# Reading a Minibinder Interface, One Mutation at a Time

## The starting design and how it sits

The target is an Rrf2 family transcriptional regulator from Enterocloster sp., possibly only one domain of it. The family consists of bacterial proteins that control gene expression. The binder is a 79-residue minibinder. Every structure and every binding effect described here is computed; none has been measured.

Target: MQLSMKCSIAVHCLIFIHEAKGIARVTSPLLAESTGCNPVIIRNVISSLKKAGIITVARGTGGESYAWIHQRLHCL
Starting binder: PPEDQDFSEDELQRVLASGDFEIELRGSPEVIARRLGEVFRRAAEEEGIATPATRAFIQSQMDFYVATVRAREAAAALQ

Here is the predicted structure of the unmutated complex.
């Protein structure tokens, strides 16, 4: 994957995480839908962001969810 | 240091695939953009493509990130 594509995907992921805060849990399939990339690429981008100290990732509690505003997130 | 949020790579991939996780941004948009720009600038150097055009592209992406987040914050504050 070209560096320029990785950079754009990372930026898109960070904007998506910002918009999802307090509304819904961010998932790799949802990020993949938003970016047009497969979920494996998205999970690898998230791993790199965590390793760089840009995001934190923690296991969920197994029960909490929020409604999504898909129309707004898809317009990214 | 407490590392209870650290995962092995395999474990992280399973957590991310499960959809049962929480993600948070660390820092202001400007701090995040600085760190992300350094990540990509370093990667460009390691790949031997750290040209002026590549550095300018990376910077334009970081500027876009900050401007986008700040614009969305401003829009949310009006509601």
């Amino acid at each position: 994957m070209q560096l320029s594509m990785k950079c754009s995907i990372a930026v898109h992921c960070l904007i998506f995480i910002h918009e999802a805060k307090g509304i819904a849990r961010v998932t790799s399939p949802l990020l993949a839908e938003s970016t047009g990339c497969n979920p494996v690429i998205i999970r690898n981008v998230i791993s790199s962001l965590k390793k760089a100290g840009i995001i934190t990732v923690a296991r969920g509690t197994g029960g909490e969810s929020y409604a999504w505003i898909h129309q707004r997130l898809h317009c990214l | 240091p407490p590392e209870d949020q650290d995962f092995s790579e395999d474990e992280l991939q399973r957590v991310l695939a499960s959809g049962d996780f929480e993600i948070e941004l660390r820092g202001s948009p400007e701090v995040i953009a600085r760190r992300l720009g350094e990540v990509f600038r370093r990667a460009a150097e390691e790949e031997g493509i750290a040209t002026p055009a590549t550095r300018a592209f990376i910077q334009s992406q970081m500027d876009f990130y900050v401007a986008t987040v700040r614009a969305r914050e401003a829009a949310a504050a009006l509601q």

The binder grips three regions. Its N-terminal loop and helix 1 meet the target around R43 to K50 and V57 to R59. Its strand 1 runs along the target strand, where binder E22 and E24 share backbone H-bonds with target A58 and T56. Its helices 2 and 3 cover a largely nonpolar stretch of target helix from L3 to H18, with binder F40, F57, F64 and Y65 among the side chains facing it.

Each variant below is compared with the parent, the best design so far. Once the mutations are named, pause and guess the outcome before reading on.

## The N-terminal loop and helix 3

The first variant is F7→T, in the binder's N-terminal loop. F7 lies against target K50, V57, A58 and R59. The mutation is predicted to be tolerated: the variant ranks level with the parent, which stands. T7 keeps no lasting contact with the target, and H-bonds from binder Q5 to K50 and from Q13 to N44 disappear too. The contacts alone suggest a loss, so they do not explain this result.

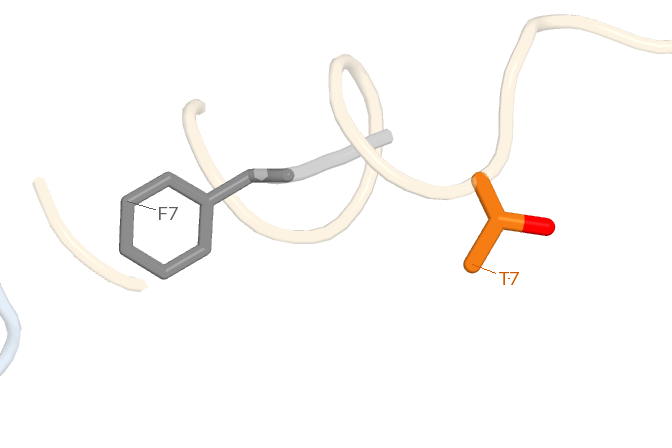
F7→T, with the old side chain in gray and the new one in orange; no target residue is close enough to be drawn. In every panel, a dashed line is a polar contact in that particular model; the discussion ignores those that don't recur across predictions.

Next comes F57→Y + F64→I, both on helix 3. F57 touches target S4 and C7, while F64 touches V11. Together they are predicted to leave binding unchanged, and the parent stays. Y57 remains on S4 and adds a side-chain H-bond to its backbone; I64 loses its contact. The new polar contact may offset the lost nonpolar one.

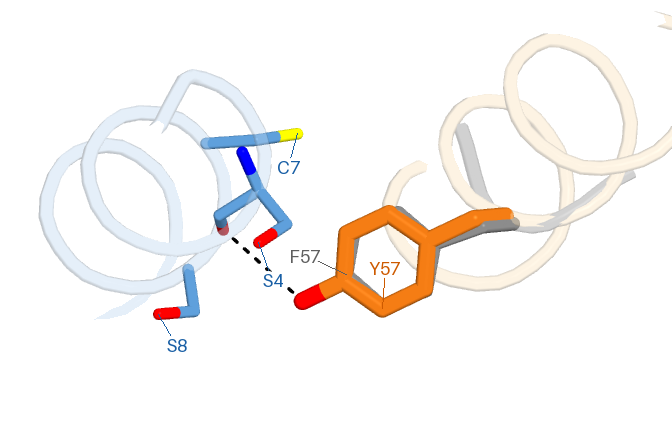
F57→Y, with target residues S4, C7 and S8.

## The strand, its flanks and the helix ends

This variant is E22→D + R35→K. E22, in strand 1, pairs through its backbone with target A58. R35, in helix 2, rests on I54, and its side chain H-bonds to the backbone of G53. The pair is predicted to be advantageous, so D22 and K35 enter the parent. D22 keeps the backbone pairing and gains a salt bridge with target R25; K35 keeps both of its contacts. The new attraction between opposite charges is a candidate reason, but the two mutations are not separated.

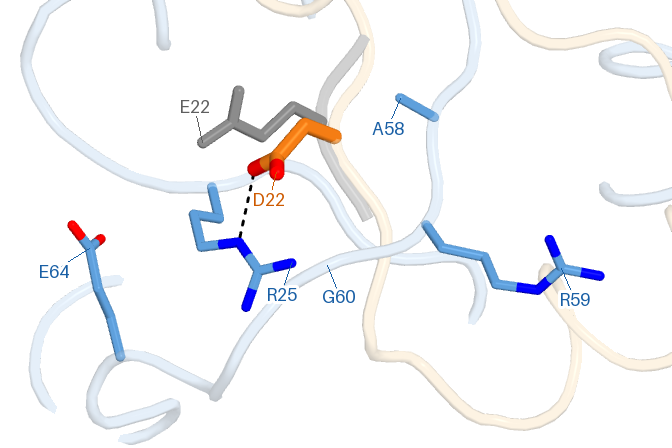
E22→D, with target residues R25, A58, R59, G60 and E64.

Q5→E + E24→R follows. Q5 pairs with target V57 through its backbone, and its side chain H-bonds to the backbone of R59. E24 pairs with T56 through its backbone and forms a salt bridge with target K21. The variant ranks level with the parent, which is kept. E5 gains a salt bridge with R59, whereas R24 keeps only the backbone pairing. One charge pair gained and one lost may roughly cancel.

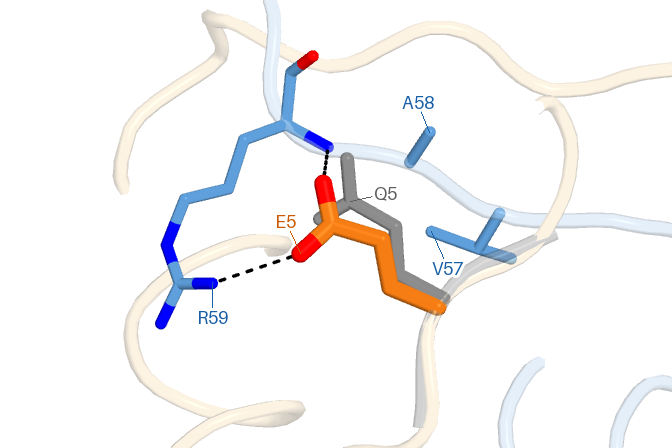
Q5→E, with target residues V57, A58 and R59.

D20→Y + E73→Y comes next. D20, in the loop before strand 1, forms a salt bridge with target R25 and pairs with G60 through its backbone. E73, on helix 3, rests against H18. Together the mutations are predicted to diminish binding, and the parent stands. Y20 keeps the G60 pairing and touches G62, but the salt bridge is gone; Y73 still meets H18. Losing the acidic charge near R25 is a plausible contributor, though Y73 may share the blame.

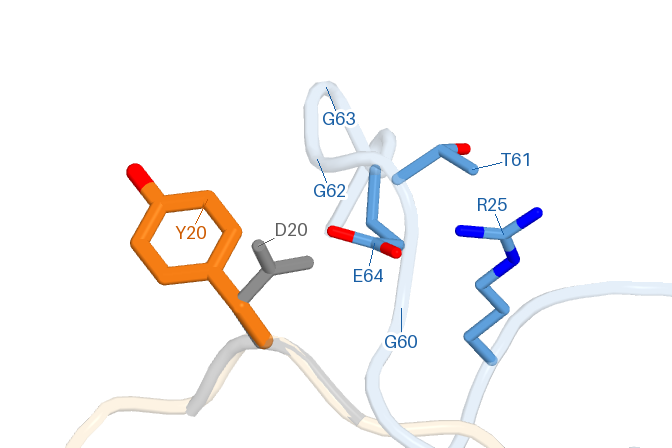
D20→Y, with target residues R25, G60, T61, G62, G63 and E64.

The next variant is F21→A + E24→R. F21 opens strand 1, its side chain against target V26, T27 and V57 and its backbone H-bonded to R25. E24 again offers its salt bridge to K21 and its backbone to T56. The pair is predicted to boost binding, and the parent now carries A21, D22, R24 and K35. A21 retains only the backbone H-bond, and R24 only the T56 pairing. Binder I23 reaches T27 and Q13 H-bonds to R43, but D20 and D22 lose their salt bridges with R25. These contacts do not clearly explain the gain, and neither mutation can claim it alone.

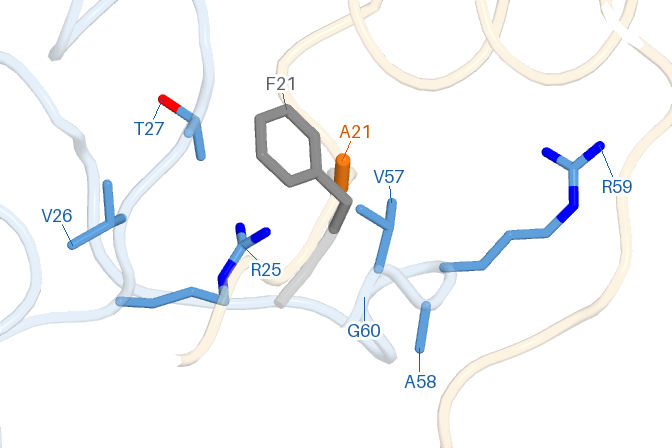
F21→A, with target residues R25, V26, T27, V57, A58, R59 and G60.

## The strand's nonpolar side and helix 3

Here the mutations are L25→H + R72→F. L25, in strand 1, sits against target L14, I17 and H18; R72, on helix 3, forms a salt bridge with E19. The variant is predicted to be tolerated, with no change of parent. H25 meets I17, H18 and K21, while F72 touches I15, E19 and L76. The added nonpolar contact at position 72 may make up for the lost charge pair.

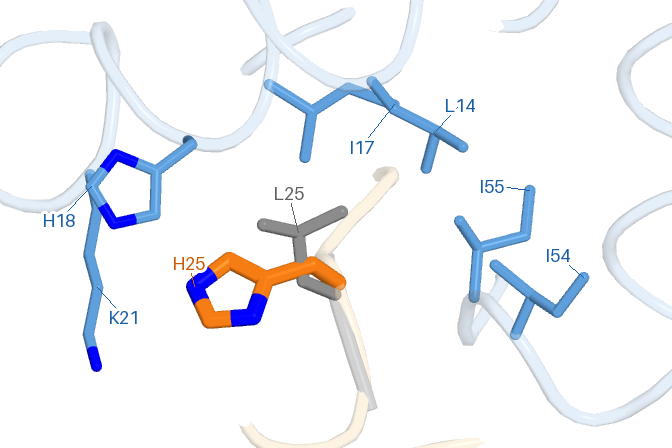
L25→H, with target residues L14, I17, H18, K21, I54 and I55.

F57→L now tests that helix 3 position alone. In the parent, F57 again touches target S4 and C7. Predicted binding holds steady, and the parent remains. L57 reaches only S4, while binder Q61 gains an H-bond to S8. Leucine is smaller but still nonpolar, which may be enough here.

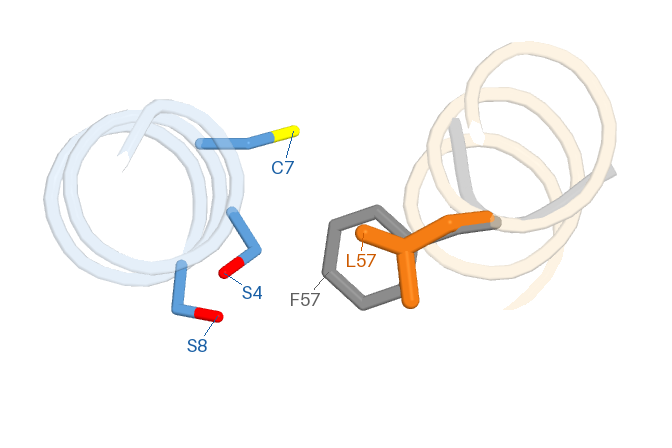
F57→L, with target residues S4, C7 and S8.

## The strand edge and the N-terminal loop

D22→E returns position 22 to its starting residue, now in a changed background. D22 rests on target R25 and pairs with A58 through its backbone. This single mutation is predicted to stabilize the complex, and the parent becomes A21, E22, R24 and K35. E22 keeps both contacts. Elsewhere, the backbones of binder E3 and G19 gain H-bonds to T56 and R25. The longer acidic side chain may suit R25 better in this background; the earlier success of a pair containing D22 argues against a general rule.

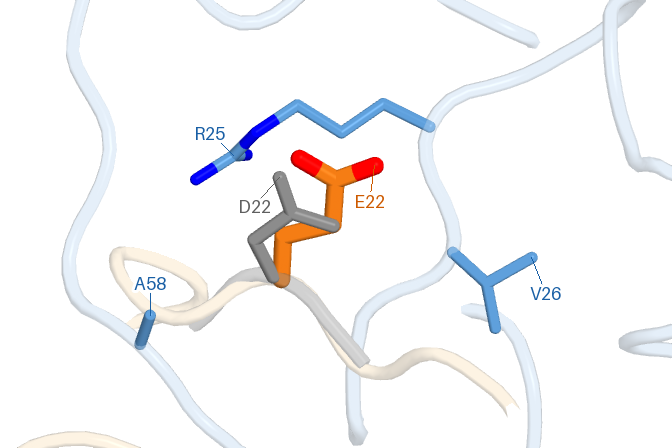
D22→E, with target residues R25, V26 and A58.

In D4→E, the original D4 forms a salt bridge with target K50, touches T56 and uses its side chain to H-bond to the backbone of V57. The mutation is predicted to be neutral, so the parent stands. E4 touches only T56, and neighboring E3 and Q5 lose contacts as well. The charge is unchanged, but the thinner contacts leave the steady ranking unexplained.

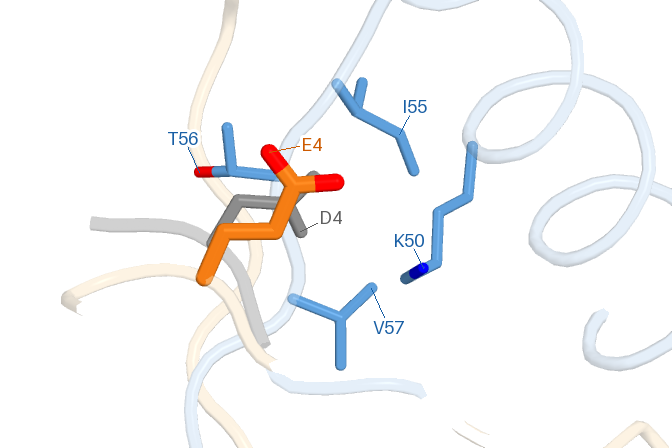
D4→E, with target residues K50, I55, T56 and V57.

## Helix 2, helix 3 and the strand between

A43→G + Q61→R touches two helices. A43 only grazes target L3, and Q61 rests on C7. The variant ranks alongside the parent, which carries on. G43 and R61 keep those contacts, and binder I58 newly meets L3. So little changes at the interface that a flat result is unsurprising.

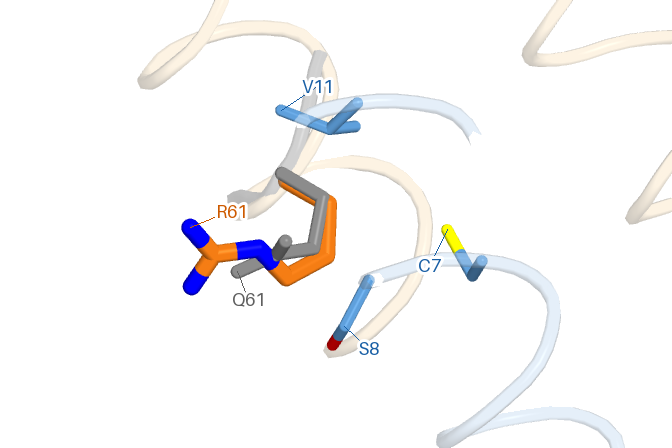
Q61→R, with target residues C7, S8 and V11.

In L25→F + F40→W, L25 meets target L14, I17 and H18, while F40, in helix 2, covers L3, K6, C7 and A10. Together the mutations are predicted to be severely damaging, and the parent is unchanged. F25 touches I17, H18 and K21, and W40 keeps all four of F40's contacts. However, K35 loses its H-bond to G53. Extra aromatic bulk may strain a close fit, but the contacts do not show at which position.

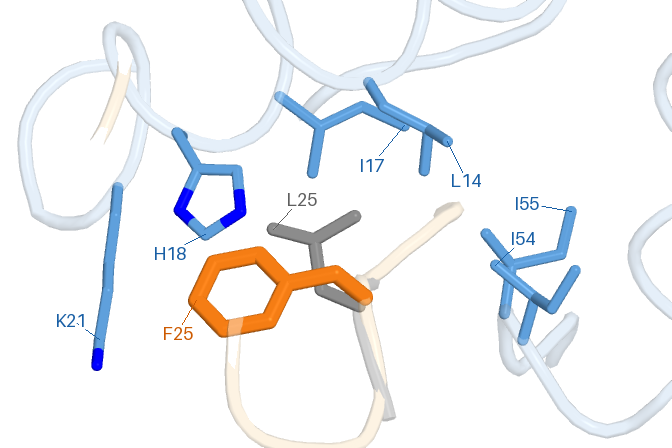
L25→F, with target residues L14, I17, H18, K21, I54 and I55.

D20→L + I23→S returns to the strand and its preceding loop. D20's backbone bonds to target R25 and G60. I23 pairs with V26 through its backbone and places its side chain against T27, S28, I46 and I55. The variant ranks lower, and the parent stands. L20 keeps only the G60 pairing; S23 keeps the V26 pairing but none of the side-chain contacts. A small polar serine is probably a poor match for I46 and I55, though L20 may also contribute.

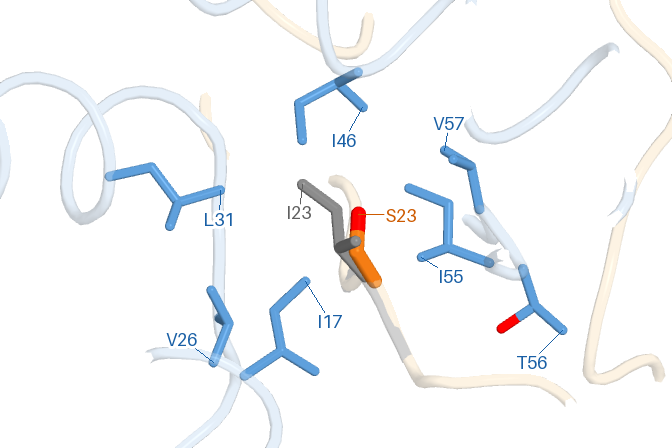
I23→S, with target residues I17, V26, L31, I46, I55, T56 and V57.

## The outer loop and helix 2

With E3→R, the old residue's one contact is a backbone H-bond to target T56. The mutation is predicted to be tolerated, and the parent stays. R3 keeps the same H-bond. Because the backbone makes it, reversing the side chain's charge may matter little.

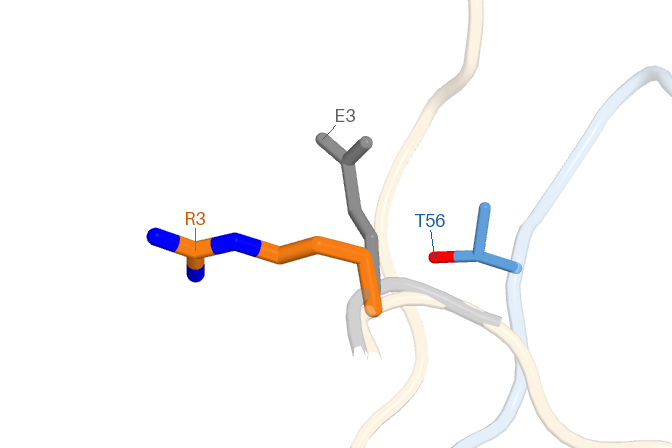
E3→R, with target residue T56.

F40→H + E73→D is next. F40 covers target L3, K6, C7 and A10, and E73 rests against H18. Predicted binding is essentially unchanged, so the parent remains. H40 keeps only C7, while D73 forms an H-bond to H18. That new polar contact may partly compensate.

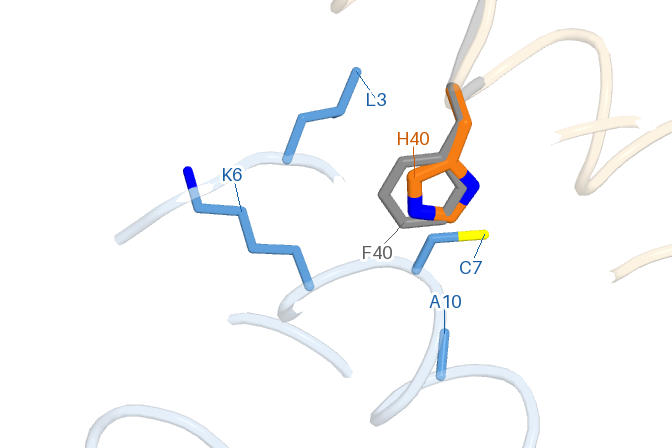
F40→H, with target residues L3, K6, C7 and A10.

In E3→G + I32→Y, E3 contributes its backbone H-bond to target T56, and I32, in helix 2, rests on I54. The pair is predicted to destabilize the complex strongly, and the parent stands. G3 only skims T56, V57 and A58, without the H-bond. Y32 still meets I54, but L25 loses L14 and K35 loses G53. The bulkier tyrosine may disturb its surroundings, although glycine's part is not isolated.

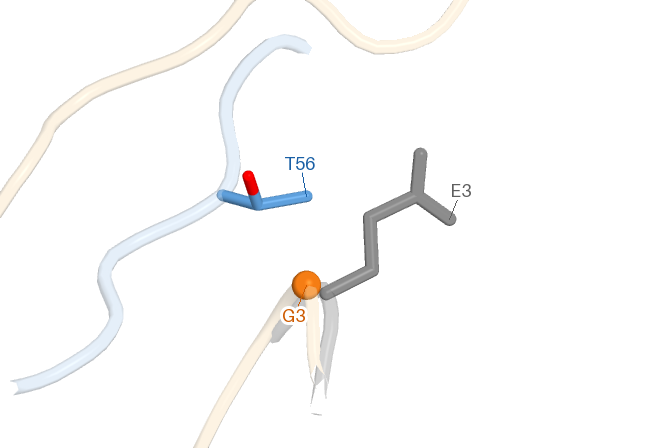
E3→G, with target residue T56.

## The resulting design

The best design is the parent that emerged from D22→E. Relative to the start it carries F21→A, E24→R and R35→K, with E22 restored. It is predicted to rank far higher than the starting design, with a confidently modelled interface. Whether it binds in reality is unknown.

Final binder: PPEDQDFSEDELQRVLASGDAEIRLRGSPEVIARKLGEVFRRAAEEEGIATPATRAFIQSQMDFYVATVRAREAAAALQ

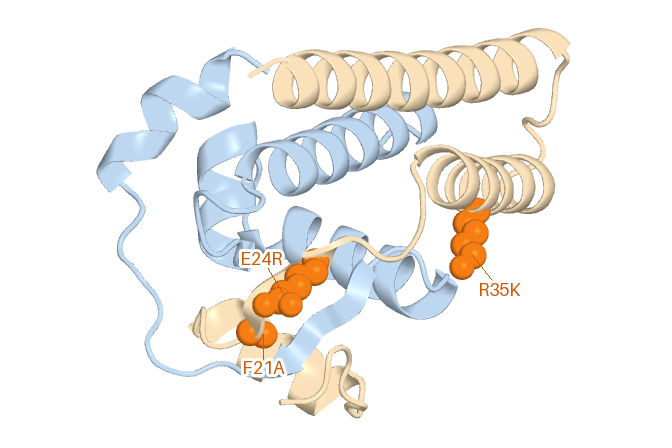
The whole final complex, with the target in pale blue, the binder in pale orange and the side chains that differ from the start as orange spheres.

## What this target wants from a binder

The predictions favor a strand whose backbone pairs with target V26, T56 and A58. Within it, position 23 appears to want a nonpolar side chain facing I46 and I55, since serine appears in a weakened variant. Position 21 accepts a small alanine and position 24 an arginine, at least together. An acid suits position 22 near R25, with glutamate preferred in the final background. Position 20 probably also wants its aspartate: both variants replacing it with a neutral residue rank lower, though each carries a second mutation.

On the helices, lysine at position 35 can H-bond to the backbone of G53, a contact missing from both of the most damaging variants. Nonpolar or aromatic side chains suit position 57 beside S4 and C7, where phenylalanine, tyrosine and leucine all appear acceptable. The N-terminal loop is forgiving at positions 3, 4 and 7, with glycine at position 3 still in doubt.

What to avoid is added bulk in the nonpolar contacts: the pairs L25→F + F40→W and E3→G + I32→Y fare worst. Histidine at position 25 or 40 is tolerated in its tested pair, so size may matter more than strict greasiness there. Contact counting alone is a poor guide, because several variants lose contacts without any predicted cost.